The target is a UPF0033 domain-containing protein, and the sequence used here may be just one domain of it. The binder is a nanobody (VHH).

Target sequence: MVEKTFDYTGLKCPMPVLKTKKELKNLSSGQVIEVISDDVGAKKDIPALLNKIGDELVELREDNGNLIFIIKKA

Starting nanobody: EVQLLESGGGLVQPGGSLRLSCAASGFDYDDDYMSWVRQAPGKGPEWVSGINELIGSTYYADSVKGRFTISRDNSKNTLYLQMNSLRAEDTAVYYCAKGWPDDDVPGLDYYRGQGTLVTVSS

Here is the predicted structure of the unmutated complex.
Amino acid sequence: MVEKTFDYTGLKCPMPVLKTKKELKNLSSGQVIEVISDDVGAKKDIPALLNKIGDELVELREDNGNLIFIIKKA
Amino acid sequence: EVQLLESGGGLVQPGGSLRLSCAASGFDYDDDYMSWVRQAPGKGPEWVSGINELIGSTYYADSVKGRFTISRDNSKNTLYLQMNSLRAEDTAVYYCAKGWPDDDVPGLDYYRGQGTLVTVSS
Repeated sequence: MVEKTFDYTGLKCPMPVLKTKKELKNLSSGQVIEVISDDVGAKKDIPALLNKIGDELVELREDNGNLIFIIKKA
Repeated sequence: EVQLLESGGGLVQPGGSLRLSCAASGFDYDDDYMSWVRQAPGKGPEWVSGINELIGSTYYADSVKGRFTISRDNSKNTLYLQMNSLRAEDTAVYYCAKGWPDDDVPGLDYYRGQGTLVTVSS
């Protein structure tokens, strides 16, 4: 199901959203990735990115100070 | 070809204000991150502020938060940095930049202009 996990913990804004955008360009429609960030700004930035480019946020959960995004390429 | 041309620097007293401009051309809107980086004499470069126009987010280093404002005009070809309440430690060459120099994401390029000098002195 998840094609790859990208661990961006330790990276602060704007790095999680920039790296997420670049990795999504490498995906084919229907592929799913997991992105992990401990930067609170990513909670707003990554969903905003996905809305703008049209990819799907399947799940956002919080675990032990980490934000976990499950993203599906449209 | 990406071209970045900074202007607006000069000599200003502490507490004063300056507005820096960056004329930008030659790049793809798919990578909308632009920033200001400064380098004080004898020191390494310091990221100051960035803007991601795609998602509408702006970012600031703690050292300038509340004093500096980054923006772009509607033409998308000019980046601005409004600098208020300037201090002596803000003295530096200010560079307009496109992209991110430490990013290992494939295909991301980094470009920086020649800079504009800001001197904050009595």

The site is mostly helical. The target's loop residues C13 and P14 lead into a stretch bearing nonpolar M15, V17 and L18 and positively charged K19, K21 and K22. Another helical stretch contributes G41, K44, D45, A48, L49, K52 and I53. Numbering is sequential along each chain and follows no antibody scheme.

Each step makes one edit to the template, meaning the best design so far, and is compared with it. All structures and binding effects here are computed, not measured, and may be mistaken.

## Step 1: L108E

What happens when L108E replaces a CDR3 leucine with glutamate?

Prediction: The design ranks about the same, and the template is unchanged. L108 only grazes the target's K22, and E108 makes no lasting contact with the target. An acid near a lysine might suggest a salt bridge, but no steady one forms, so this position appears peripheral.

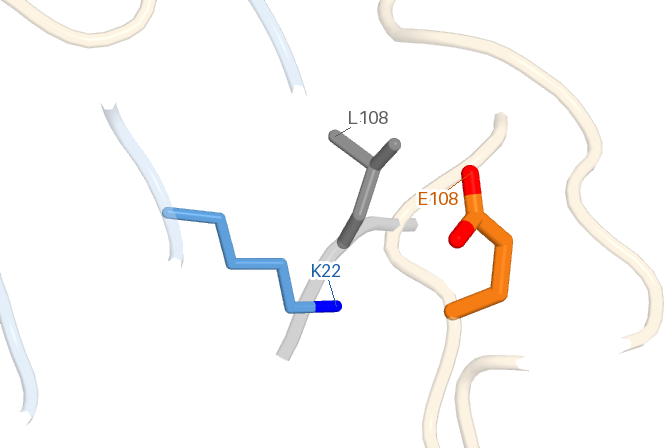
L108E near the target's K22, with the old side chain in gray, the new one in orange and target residues in blue. Here and below, any dashes link polar atoms that lie close in one sampled model; some don't hold up in repeat predictions, and the text doesn't count them.

## Step 2: N52L

How does the design fare when N52L swaps a polar CDR2 side chain for a nonpolar one of similar size?

Prediction: It ranks better and becomes the template. N52 only brushes the target's V17 and L18, whereas the leucine settles against both. Hydrocarbon probably suits this greasy patch better than an amide, which prefers water or hydrogen-bond partners. Elsewhere, the binder's framework residue W47 gains contact with the target's P14, while the binder's I55 loses touch with V17.

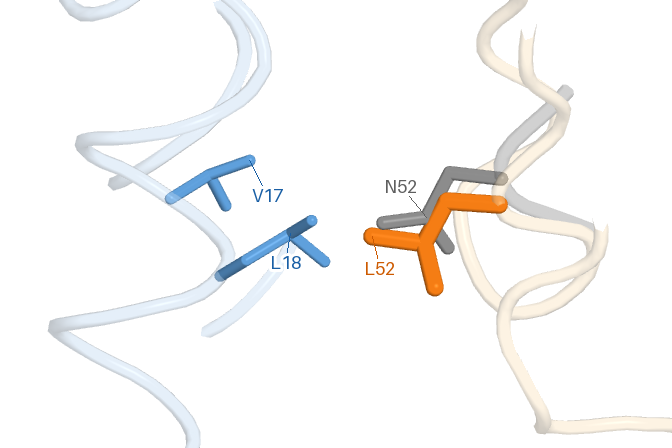
N52L beside the target's V17 and L18.

## Step 3: I55E

What does I55E, which puts a negative charge in CDR2, do to the ranking?

Prediction: The result is far worse, and the edit is dropped. I55 rests against the target's D45, A48 and L49. The glutamate instead forms a salt bridge with the target's K21, and the binder shifts position. Its L52 leaves the target's V17, and its S57 loses a hydrogen bond to D45. The new charge pair apparently cannot repay the lost fit.

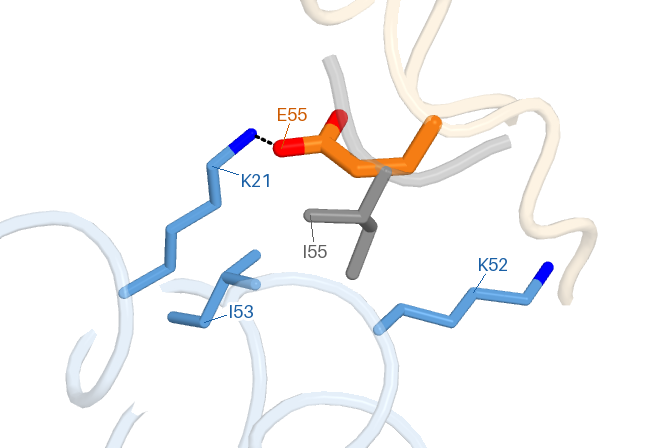
I55E with the target's K21, K52 and I53, the old binder superimposed on the new pose.

## Step 4: Y59N

Y59N exchanges a CDR2 tyrosine for a smaller polar residue. What follows?

Prediction: This design ranks worse, so Y59 stays. The tyrosine lies against the target's C13, P14 and D45 and hydrogen-bonds to D45, while asparagine keeps only C13. The binder's W47 and W100 also lose the target's P14 and L18, respectively, although its L54 picks up K21. Asparagine can make hydrogen bonds, but seems too short to span this surface.

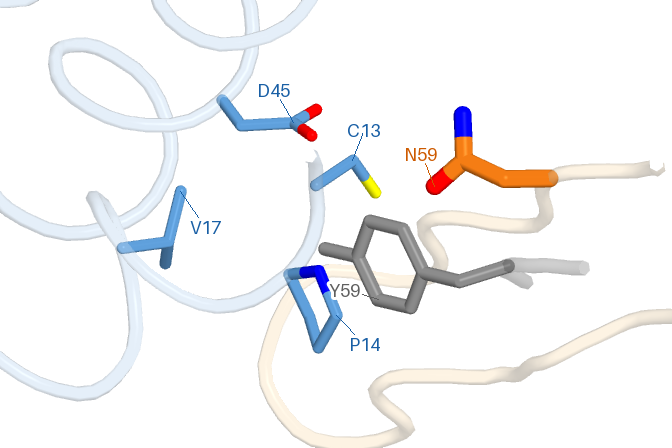
Y59N among the target's C13, P14, V17 and D45.

## Step 5: L54I

Does it matter when L54I moves the branch point of a CDR2 side chain?

Prediction: The ranking is essentially unchanged, and the template keeps L54. Both isomers lean on the target's K52. Lysine has a long hydrocarbon stem beneath its charge, and either shape can plausibly rest against it.

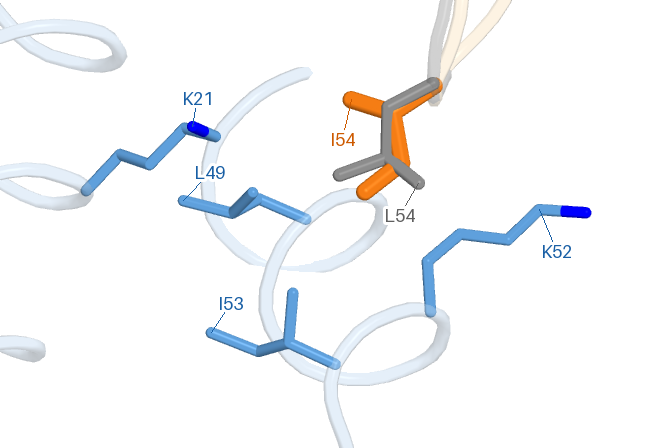
L54I with the target's K21, L49, K52 and I53.

## Step 6: I55K

How does a positive charge fare in CDR2, with I55K?

Prediction: It ranks far worse and is not kept. The isoleucine touches the target's D45, A48 and L49, but the lysine variant cannot be placed reliably on the target, so its contacts are unknown. Although lysine could in principle pair with D45, holding a charge against nonpolar A48 and L49 is likely costly.

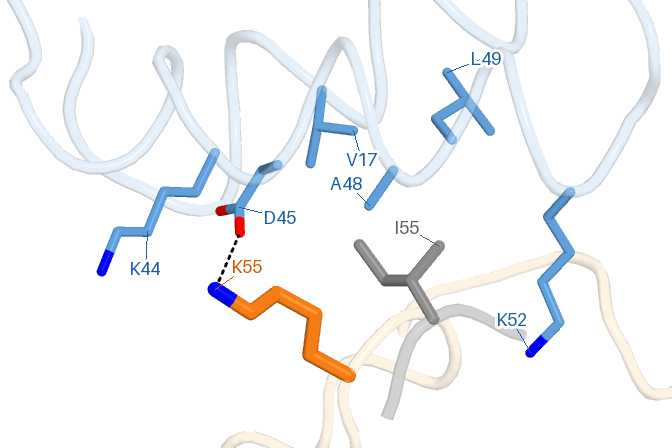
I55K with target residues including D45, A48 and L49.

## Step 7: I55W

What if I55W puts a large aromatic side chain at the same position?

Prediction: Tryptophan also ranks far worse, and I55 remains. No trustworthy arrangement of the complex emerges to compare with isoleucine's fit against the target's D45, A48 and L49. A reasonable inference is that being hydrophobic is not enough here, and that the double ring is too bulky.

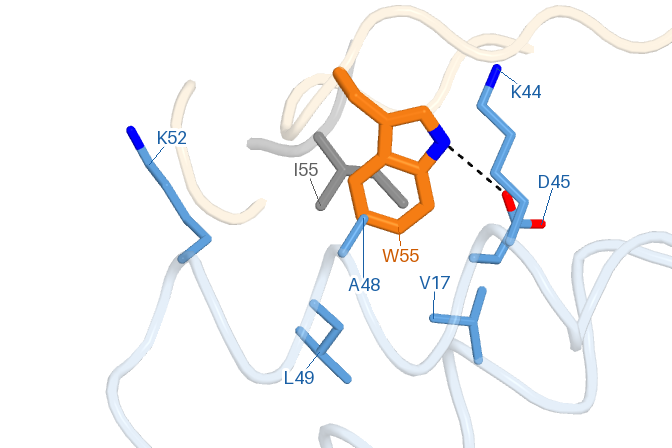
I55W with target residues including V17, D45, A48 and L49.

## Step 8: D103E

What comes of lengthening a CDR3 acid by one carbon, with D103E?

Prediction: The design ranks level with the template, which stays as it is. Neither aspartate nor glutamate holds a steady contact with the target. With the charge preserved and no partner to lose, there seems little for this edit to change.

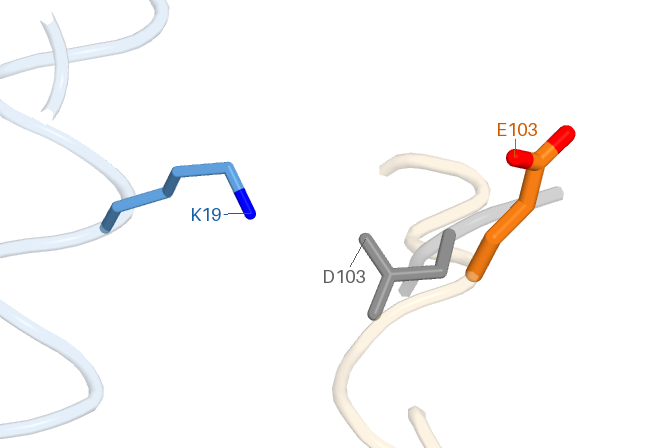
D103E shown with the target's K19.

## Step 9: I55L

I55L replaces the CDR2 isoleucine with its isomer. How do they compare?

Prediction: Leucine ranks worse and is set aside. It meets the same target residues, D45, A48 and L49, but its neighbours suffer: the binder's L52 loses the target's V17, and its S57 no longer hydrogen-bonds to D45. Different branching may seat the loop differently, which is why an edit's own contacts tell only part of the story.

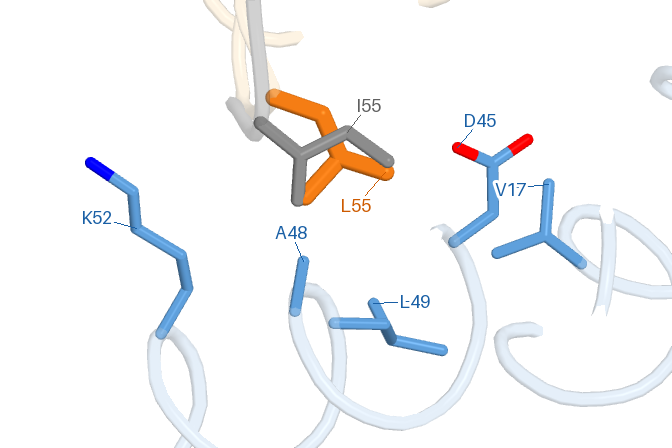
I55L among the target's V17, D45, A48, L49 and K52.

## Step 10: L54W

Where does the design rank when L54W enlarges the neighbouring CDR2 residue?

Prediction: It ranks worse than the template, so L54 is retained. Leucine touches the target's K52, and tryptophan extends that to K21 and L49. Meanwhile the binder's W47 comes away from the target's P14, and its L52 from V17. The ring's wider reach appears to cost more elsewhere than it gains locally.

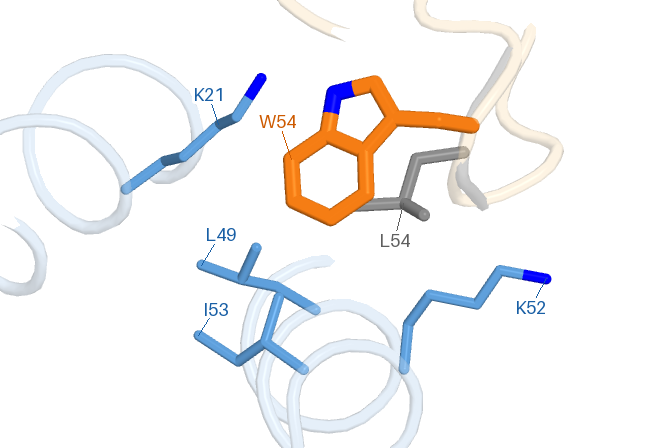
L54W beside the target's K21, L49, K52 and I53.

## Step 11: Y33F

What is the effect of Y33F, which removes a hydroxyl group in CDR1?

Prediction: There is no real change in rank, and the template keeps Y33. Either ring covers the target's P14 and L18, suggesting that the hydroxyl adds little. A backbone hydrogen bond appears between the binder's D104 and the target's K19, without lifting the design.

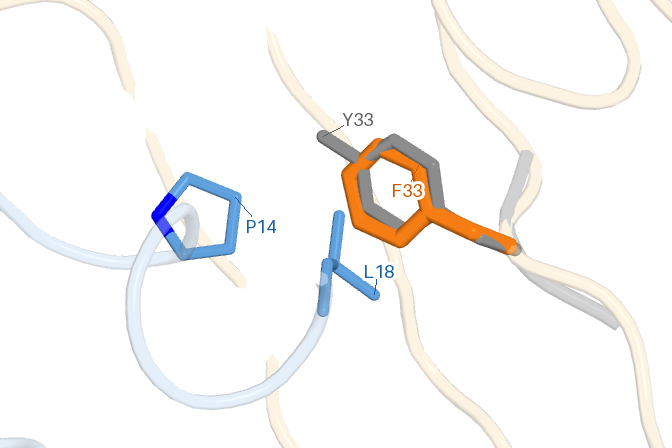
Y33F next to the target's P14 and L18.

## Step 12: I55P

How does CDR2 respond when I55P introduces a proline?

Prediction: The variant ranks far worse and is discarded. Its placement on the target is too uncertain to show what replaces isoleucine's contacts with the target's D45, A48 and L49. Proline restricts the backbone and has a short reach, so it may both distort the loop and leave that surface uncovered.

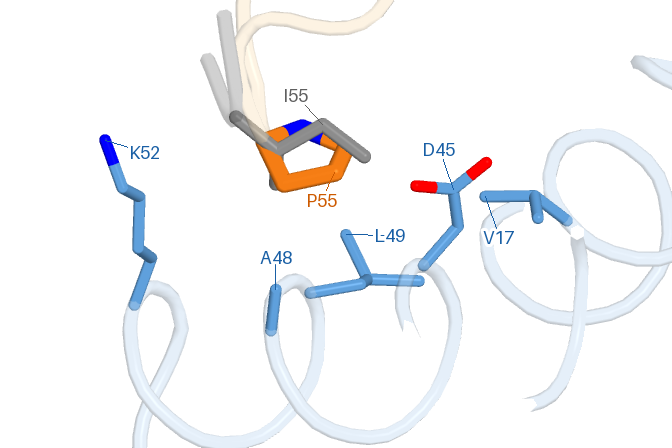
I55P with the target's V17, D45, A48, L49 and K52.

## Step 13: Y33W

What happens when Y33W gives CDR1 a larger ring?

Prediction: The ranking is worse, and Y33 stays. Like tyrosine, tryptophan sits against the target's P14 and L18, but the binder's W47 loses its own contact with P14. Since phenylalanine is tolerated, a single ring seems sufficient here, and a double ring may crowd the area.

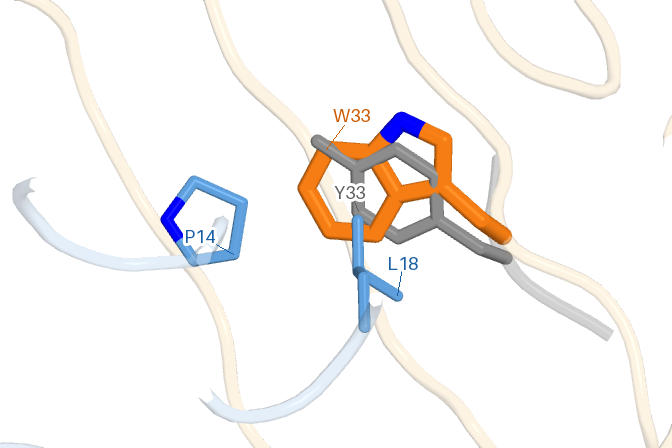
Y33W beside the target's P14 and L18.

## Step 14: S57R

S57R replaces a small CDR2 serine with a long, positive arginine. What is the result?

Prediction: The design ranks better, and S57R joins N52L in the template. Serine hydrogen-bonds to the target's D45, while arginine lies against that residue and forms a salt bridge with it. The gain probably comes from adding charge attraction and contact area while keeping the same partner.

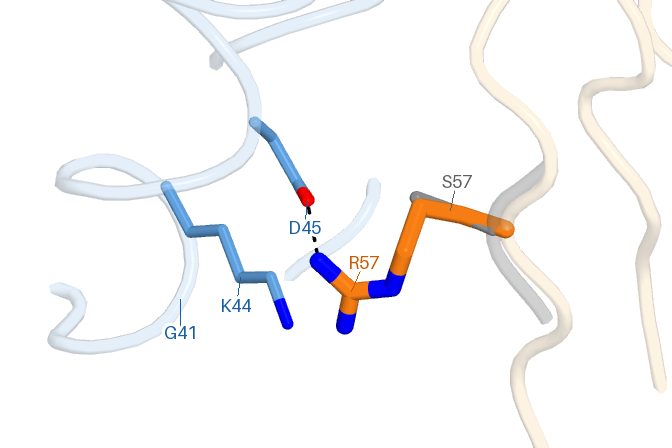
S57R with the target's G41, K44 and D45.

## Step 15: D102F

How does trading a CDR3 acid for an aromatic ring, with D102F, turn out?

Prediction: It ranks worse, so D102 is kept. In the template, the aspartate forms salt bridges with the target's K19 and K22. Phenylalanine gives these up for a glancing touch on the target's M15, likely a poor exchange beside so much positive charge.

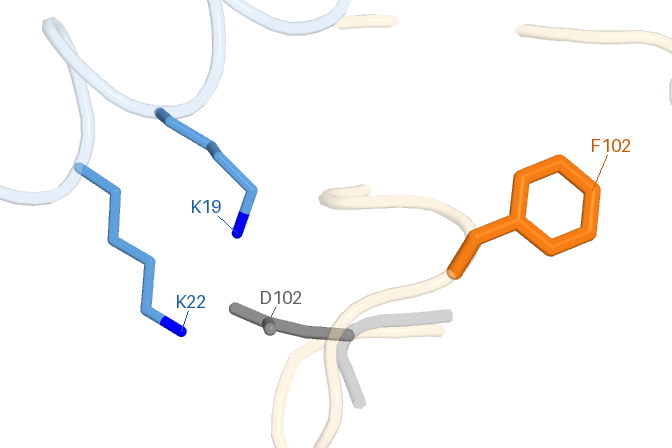
D102F with the target's K19 and K22.

## Step 16: W100F

What follows when W100F makes a CDR3 aromatic residue smaller?

Prediction: Phenylalanine ranks better and is carried into the template. Tryptophan contacts the target's M15 and L18, and phenylalanine keeps both while also meeting K19 and K22. The smaller ring may nestle closer to the helix, between the nonpolar residues and the lysine stems.

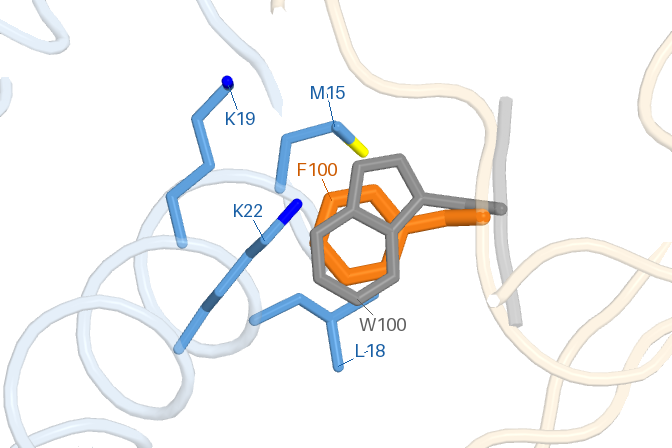
W100F among the target's M15, L18, K19 and K22.

## Step 17: I55V

I55V trims one carbon from the CDR2 isoleucine and keeps its branch point. Where does that rank?

Prediction: It ranks far worse, and the template keeps I55. Valine still touches the target's A48 and L49 but no longer reaches D45. That loss alone hardly explains so large a drop, though together with the other edits here it suggests a need for isoleucine's exact length and shape.

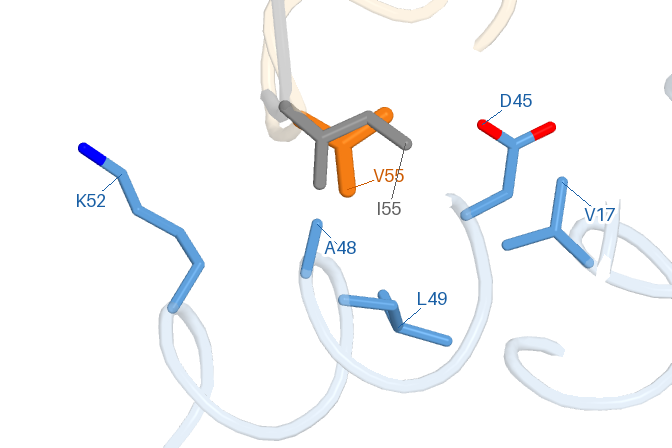
I55V with the target's V17, D45, A48, L49 and K52.

## What the target wants

The best design carries N52L, S57R and W100F. It ranks far better than the starting nanobody, and its interface is predicted with moderate confidence.

Final nanobody: EVQLLESGGGLVQPGGSLRLSCAASGFDYDDDYMSWVRQAPGKGPEWVSGILELIGRTYYADSVKGRFTISRDNSKNTLYLQMNSLRAEDTAVYYCAKGFPDDDVPGLDYYRGQGTLVTVSS

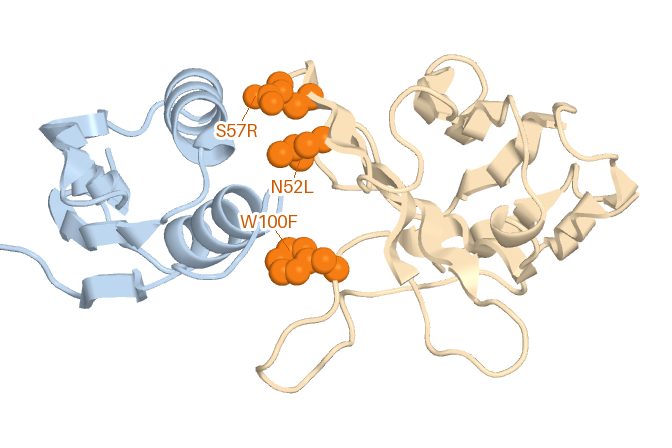
The whole final complex, with the target in pale blue, the binder in pale orange and the side chains changed by N52L, S57R and W100F as orange spheres.

The predictions favor closely fitted nonpolar side chains backed by matching charges. In CDR2, that means leucine at 52 against the target's V17 and L18, and above all isoleucine at 55 against its D45, A48 and L49. The binder's R57 and Y59 both engage D45, with Y59 also covering the target's C13 and P14. Binder position 54 accepts leucine or isoleucine.

Outside CDR2, single aromatic rings are favored: tyrosine or phenylalanine at 33, which shares the target's P14 with framework W47, and phenylalanine at 100, along the target's M15, L18, K19 and K22. An acid at binder position 102 complements those lysines, while the edits tried at 103 and 108 make little difference.

The predictions argue against replacing the binder's I55, even with a close relative, shortening Y59 to asparagine, or trading D102 for a nonpolar ring. They also disfavor tryptophan at 33, 54 and 100, where a smaller side chain ranks better in each case.